Engineer: This site on the bacterial ribonuclease P protein component mixes hydrophobic side chains with arginines and lysines, across helices and strands. How does a nanobody cover the greasy parts while satisfying the charged ones?

The target sequence is MGTVQVRVVLRGLVSSSASFGSERRLTHKSEYDWVFKQPDFRIRRNPCTILARHTSLEFTRLGVIVGKRCARAAVVRNRIKRIIRESFRTEDFEGTLLDIVVIAQPSAATRSTRELSDILRESWRQLSL

The starting nanobody, numbered sequentially along its chain, is QVQLQESGGGLVQAGGSLRLSCAASGSTSGIKDMGWYRQAPGKEREFVAGIFFGGIIYYADSVKGRFTISRDNDTVYLQMNSLKPEDTAVYYCAADADDPGRKGYLRRYWGQGTQVTVSS

Backbone model:
Amino acid sequence: MGTVQVRVVLRGLVSSSASFGSERRLTHKSEYDWVFKQPDFRIRRNPCTILARHTSLEFTRLGVIVGKRCARAAVVRNRIKRIIRESFRTEDFEGTLLDIVVIAQPSAATRSTRELSDILRESWRQLSL
Amino acid sequence: QVQLQESGGGLVQAGGSLRLSCAASGSTSGIKDMGWYRQAPGKEREFVAGIFFGGIIYYADSVKGRFTISRDNDTVYLQMNSLKPEDTAVYYCAADADDPGRKGYLRRYWGQGTQVTVSS
Repeated sequence: MGTVQVRVVLRGLVSSSASFGSERRLTHKSEYDWVFKQPDFRIRRNPCTILARHTSLEFTRLGVIVGKRCARAAVVRNRIKRIIRESFRTEDFEGTLLDIVVIAQPSAATRSTRELSDILRESWRQLSL
Repeated sequence: QVQLQESGGGLVQAGGSLRLSCAASGSTSGIKDMGWYRQAPGKEREFVAGIFFGGIIYYADSVKGRFTISRDNDTVYLQMNSLKPEDTAVYYCAADADDPGRKGYLRRYWGQGTQVTVSS
């Protein structure tokens, strides 16, 4: 167990399993607009629409849109966002570097955590292929 | 095959209003999302507004509060109020429909565009 493995483990824990910091998020409107301007991928898996565009960054980023038309109650919108972000955070996007926007549809509000997570996992795999 | 036909463009003075329409025809049962883009002379085409399956709507910041997108079946509309000279552009309708060649993916179709000119 050399010094290199310790650094990799610490780096891996921060980057792969625990971290969803600002560098992994689309935090500005212009970053969303850039994806909408010319998405390379447009995927529809009910209850999600997913737009993705190749990025020159060294990691994949996520933006999430869950509007009041999707769910009026803020607690419901926050639940949907959390499920999407957690699914993204635990996905390995090796070799695929994208800016991704997930748009949740109203039927997302009535999906179980398992159902939504399964749909998202399949969607991430579809983007990686 | 999806064909898109825009209408409603024209010349209007600043502060005025226009309503754009875009009707889809052909194999329209697979259309999921529709939207509007615009291209001003010498600039790249830019996103204006989109309406996604289930009625989810997204606007570019430059038009939010002034433009309203709506959809009735395979026709999408753009109500443009409080028009400014910088809104002058060719406006393009876009539709995303099921891609027969790639399951789960959407294919983008474009209209021919309609000119909107806002004079001061």

Analyst: Every structure and binding outcome here is predicted, not measured. Initially, the binder's CDR2 lies against target F36 and I103, while CDR3 pairs with the strand carrying target R42 and R44. Each variant is compared with the template, the best design so far.

Engineer: Claim: the F52M+L106R variant and the template bind about equally. True or false?

Analyst: False; predicted binding is far worse, with no reliable pose. Binder F52, in CDR2, covers target F36, L51 and I103, and binder L106, in CDR3, lies against target R42 and R44. An arginine there may be repelled, though losing the aromatic ring could also matter.

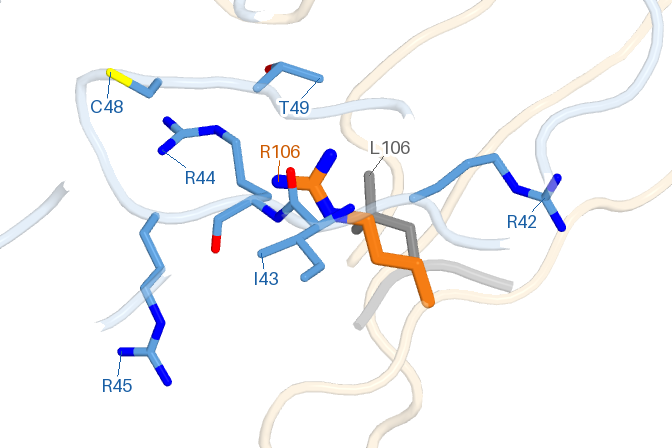
L106R near target R42 and R44, overlaid on the template's pose, with the old side chain gray, the new orange and target residues blue. Here and below, any dashes link polar atoms that lie close in one sampled model; a bond that most other predictions lack is treated as absent in the text.

Engineer: What is your verdict on K32H+Y58N: help, hindrance or neither?

Analyst: A large predicted hindrance, leaving the pose uncertain. Binder K32, in CDR1, rests on target R44. Binder Y58, in CDR2, touches target K29, F36 and I65 and hydrogen-bonds to target D33. Asparagine is probably too short to do both jobs.

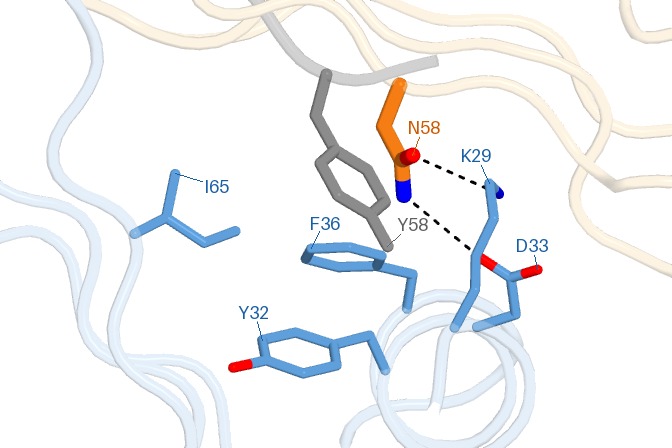
Y58N beside target K29, D33 and F36.

Engineer: Is binding gained or reduced with Y58K+K103N?

Analyst: Sharply reduced in the prediction, with no dependable pose. Lysine might complement target D33, but it lacks the ring and brings positive charge near target K29. Binder K103, in CDR3, bonds to target Q126 through its backbone, so its replacement is less obviously harmful.

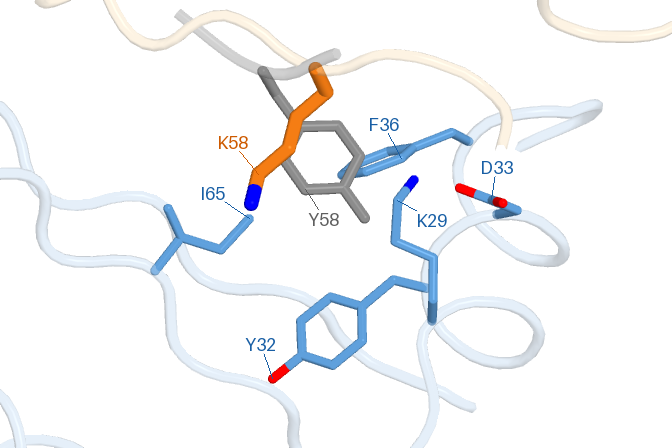
Y58K among target K29, D33 and I65.

Engineer: Could G55P+Y105F weaken the interaction?

Analyst: Unlikely; it is predicted to strengthen it, and this becomes the template. In CDR2, binder G55 only grazes target R69, whereas proline packs against it and adds a backbone hydrogen bond. In CDR3, binder F105 gives up tyrosine's bond to the target Q126 backbone, keeps touching that residue and target I43, and reaches target F41. Either substitution could be responsible.

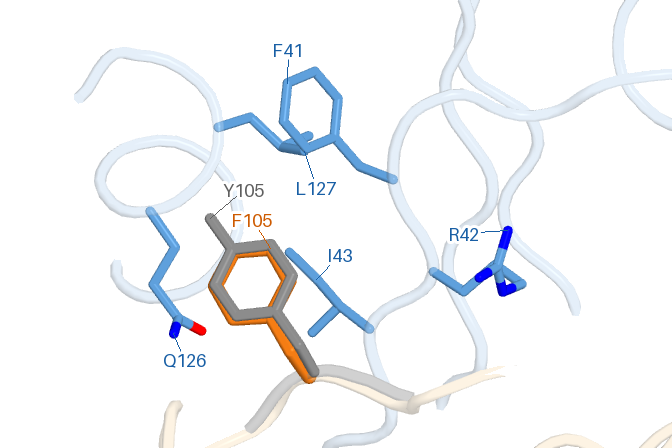
Y105F with target F41, I43 and Q126.

Engineer: True or false: F52R+I56V+Y58T binds about as well as the template?

Analyst: False; it is computed to bind far worse, without a credible pose. These three CDR2 residues together cover target F36, I65 and I103. Adding a charge and shrinking two side chains probably spoils that hydrophobic cover.

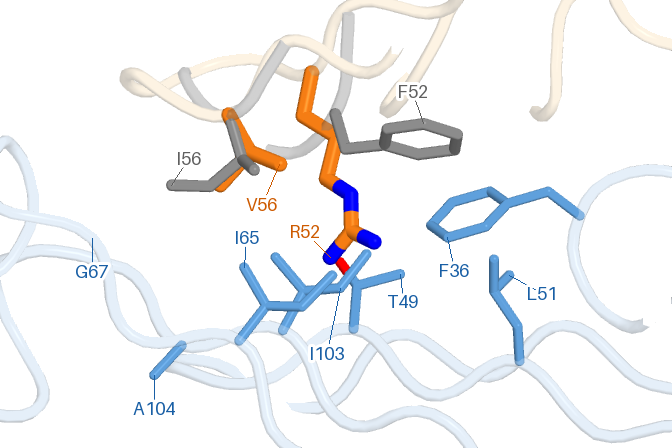
F52R and I56V near target F36 and I103, overlaid on the template's pose.

Engineer: Does F53W+R107I help, hinder or do neither?

Analyst: It hinders greatly in the model, and no clear pose emerges. Binder F53, in CDR2, sits against target R44 and Q105, where tryptophan may be too bulky. Binder R107, in CDR3, hardly meets target R42, but could matter to the loop's shape.

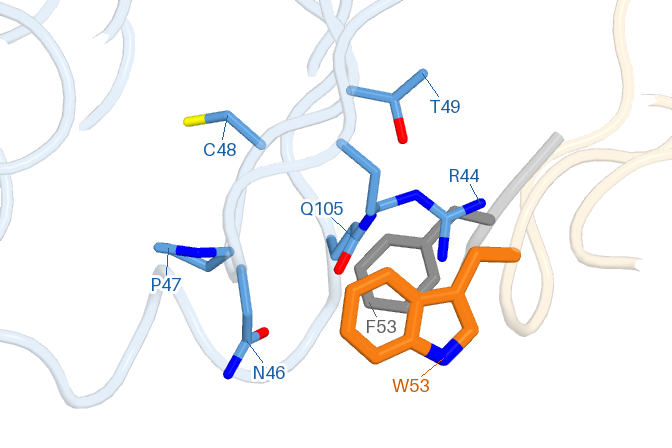
F53W beside target R44 and Q105.

Engineer: With K103L+G104E+L106I, is binding gained or reduced?

Analyst: Greatly reduced, by prediction, with the pose unresolved. Binder G104 and L106 pair backbone to backbone with target R44 and R42, respectively. Replacing flexible glycine and adding a beta-branched isoleucine may distort this pairing, however attractive glutamate looks near arginines.

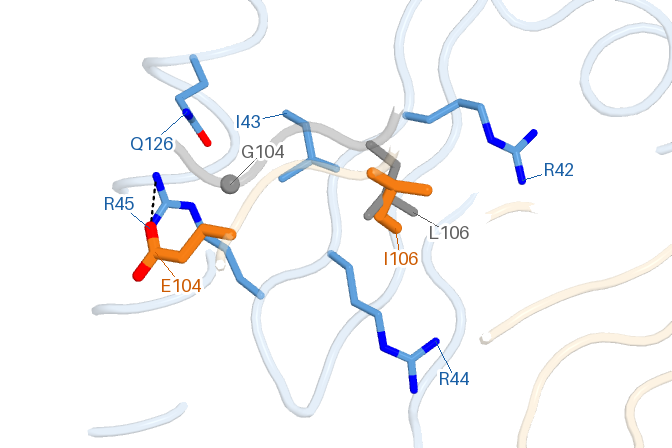
G104E and L106I along target R42, I43 and R44.

Engineer: Might F53Q+K103P weaken binding?

Analyst: Unlikely; modelled binding improves, and both are carried forward. Binder Q53 still lies against target R44, now hydrogen-bonding to it, and its backbone bonds to target Q105. Binder P103 retains the backbone bond to target Q126. Proline may stiffen CDR3 and removes a positive charge near a basic surface, but the two contributions cannot be separated.

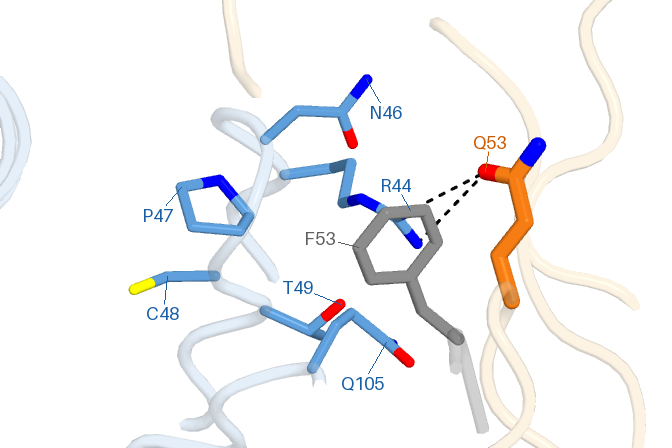
F53Q with target R44 and Q105.

Engineer: Claim: I56P+D96T+F105Y leaves binding about equal. True or false?

Analyst: False; expected binding is far worse, with no trustworthy pose. Binder I56 touches target I103 and Q105, and proline could bend CDR2 there. Threonine cannot keep the salt bridge from binder D96, in CDR3, to target R42. Binder Y105 is tolerated in the starting design, so it seems the least likely culprit.

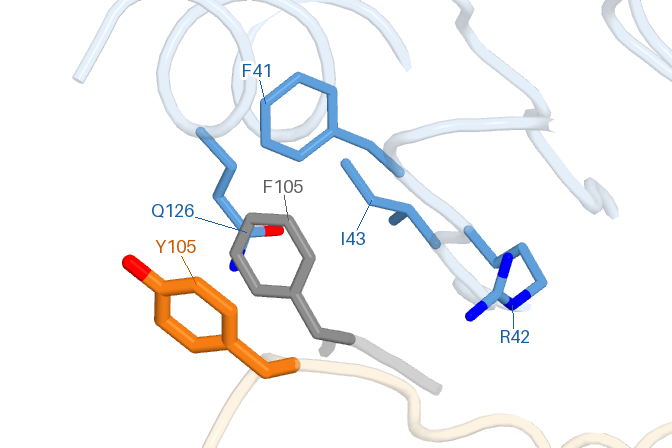
F105Y near target F41, I43 and Q126, overlaid on the template's pose.

Engineer: And your verdict on Y58F alone?

Analyst: A large hindrance to predicted binding. The ring still meets target F36 and I65, but the hydrogen bond to target D33 and the contact with target K29 disappear. Only a hydroxyl is removed, which suggests that this polar anchor is crucial.

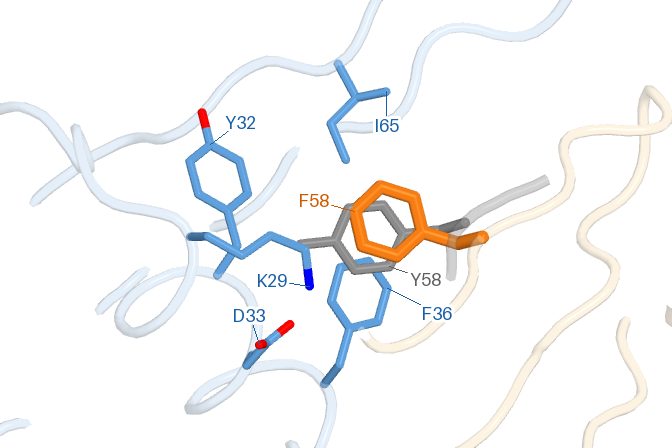
Y58F among target K29, D33, F36 and I65.

Engineer: Is binding gained or reduced with F52Y?

Analyst: Gained, in the prediction, making this the template. Binder Y52 stays on target F36 and I103 but loses touch with target T49, while binder D96 adds packing against target R42. The new hydroxyl shows no hydrogen bond to the target, so the contacts do not clearly explain the gain.

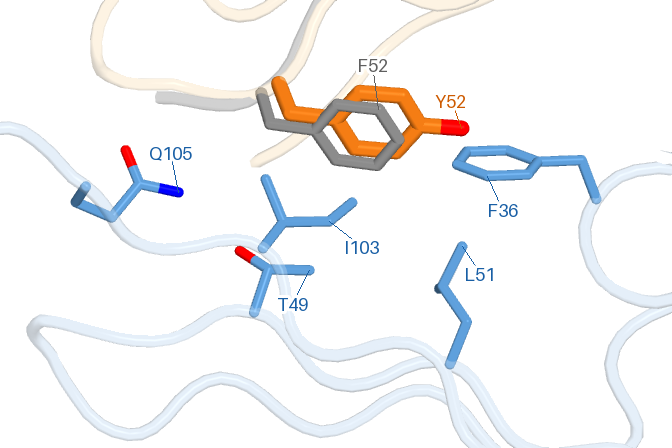
F52Y beside target F36, T49 and I103.

Engineer: Could K32Q+Q53F+Y58F weaken the interaction?

Analyst: Yes, it is predicted to weaken it greatly. Binder Q32 gains a hydrogen bond to target R44, but binder F53 leaves that arginine and touches only target Q105. Binder F58 keeps only target F36, and the framework salt bridge from binder E44 to target K37 breaks. The missing hydroxyl is again the likely cause.

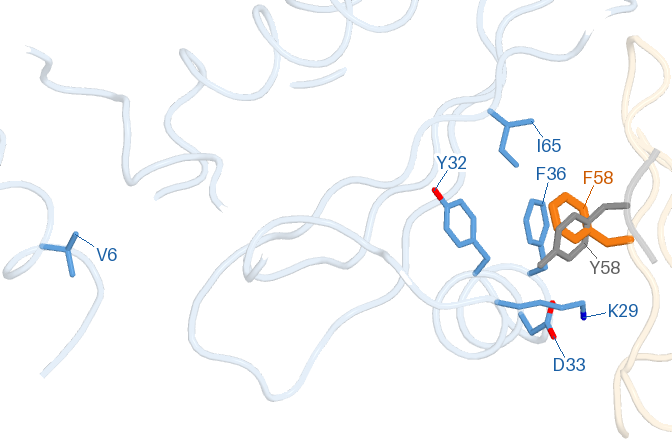
Y58F near target K29, D33 and F36.

Engineer: True or false: Y52S+Y58H and the template bind about equally?

Analyst: False; the variant is modelled as far worse, without a convincing pose. Serine cannot cover target F36 and I103 as binder Y52 does. Histidine is aromatic and polar, but probably cannot match tyrosine's reach to target D33.

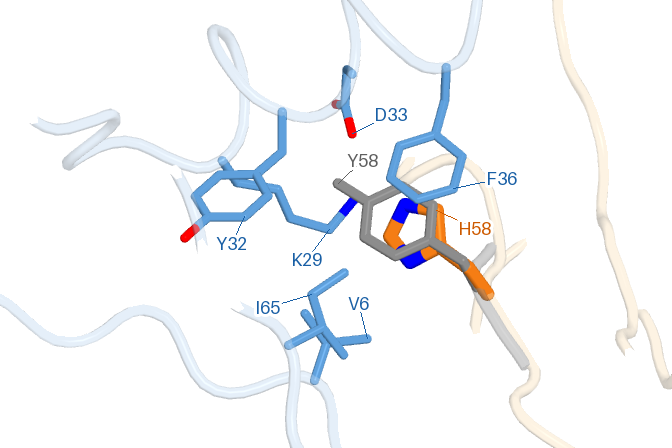
Y58H near target D33 and F36, overlaid on the template's pose.

Engineer: Is D33E+Y52G+Y58F a help, a hindrance or neither?

Analyst: A major computed hindrance, with the pose undetermined. The binder's own D33, in CDR1, forms a salt bridge with target R44, which glutamate might preserve. But glycine strips a ring from target F36 and I103, and Y58F is already costly alone, so glutamate's effect remains unknown.

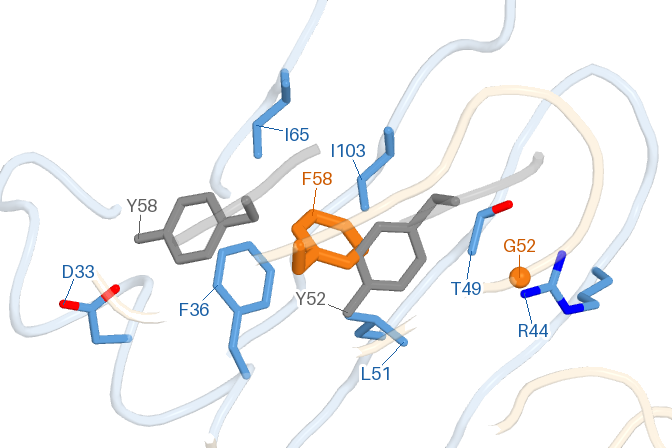
Y58F and Y52G near target D33, F36 and I103.

Engineer: Does K32Q+Q53F+P55S gain or reduce binding?

Analyst: Predicted binding is gained, and this becomes the template. Binder Q32 hydrogen-bonds to target R44 through both backbone and side chain, replacing a like-charged lysine. Binder F53 trades glutamine's hydrogen bond for broad packing on target R44, P47, C48, T49 and Q105. Binder S55 lets go of target R69, while binder D33 gains a bond to target T49. The same K32Q+Q53F pair fares badly alongside Y58F, which further implicates that substitution, although P55S also differs.

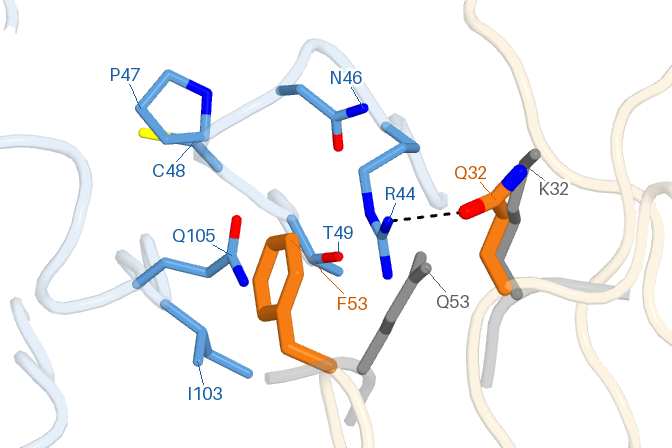
Q53F and K32Q around target R44, P47, T49 and Q105.

Engineer: Could D33Y+I56H weaken binding?

Analyst: Yes, substantially, according to the prediction. Tyrosine loses binder D33's links to target R44 and T49 and finds no stable replacement. Binder H56 shifts from target G67 and I103 to target I65. Binder Q32's hydrogen bonding to target R44 and the framework salt bridge also suffer, suggesting a wider displacement.

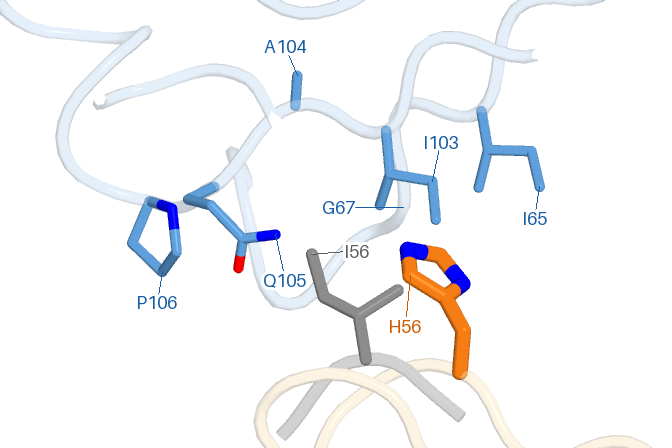
I56H near target I65, G67 and I103.

Engineer: Which design comes out best overall?

Analyst: The K32Q+Q53F+P55S variant, predicted to bind far better than the start, with a confidently modelled interface. Its net substitutions are K32Q+F52Y+G55S+K103P+Y105F.

Its sequence is QVQLQESGGGLVQAGGSLRLSCAASGSTSGIQDMGWYRQAPGKEREFVAGIYFGSIIYYADSVKGRFTISRDNDTVYLQMNSLKPEDTAVYYCAADADDPGRPGFLRRYWGQGTQVTVSS

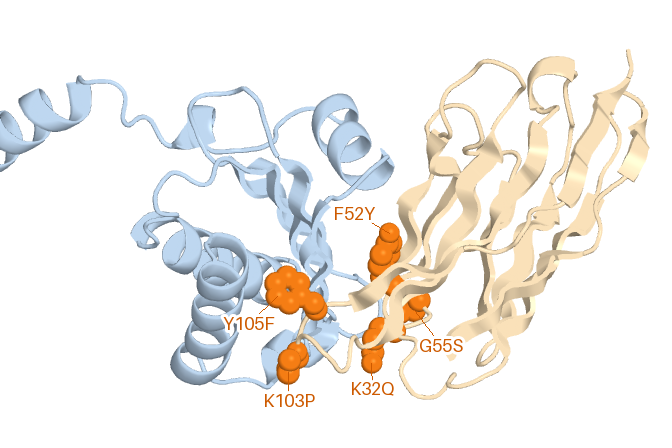
The final complex, with the target pale blue, the binder pale orange and side chains differing from the start as orange spheres.

Engineer: So what does this target want from a binder?

Analyst: The predictions favor hydrophobic cover edged with precise polar bonds. The clearest need is tyrosine at binder 58, with its ring on target F36 and I65 and its hydroxyl at target D33. Binder 52 suits an aromatic, preferably tyrosine, and binder I56 helps cover target I103. Phenylalanine fits at binder 53 and 105, although glutamine and tyrosine, respectively, are tolerated.

Target R42 and R44 are met by binder D96, D33 and Q32, and by backbone pairing from binder G104 and L106. Binder 55 and 103 accept more variety.

The predictions argue against removing the binder Y58 hydroxyl. Less certainly, since those substitutions come in groups, they disfavor shrinking or charging the CDR2 hydrophobic residues, removing the acids facing the target's arginines, and disturbing the CDR3 strand pairing.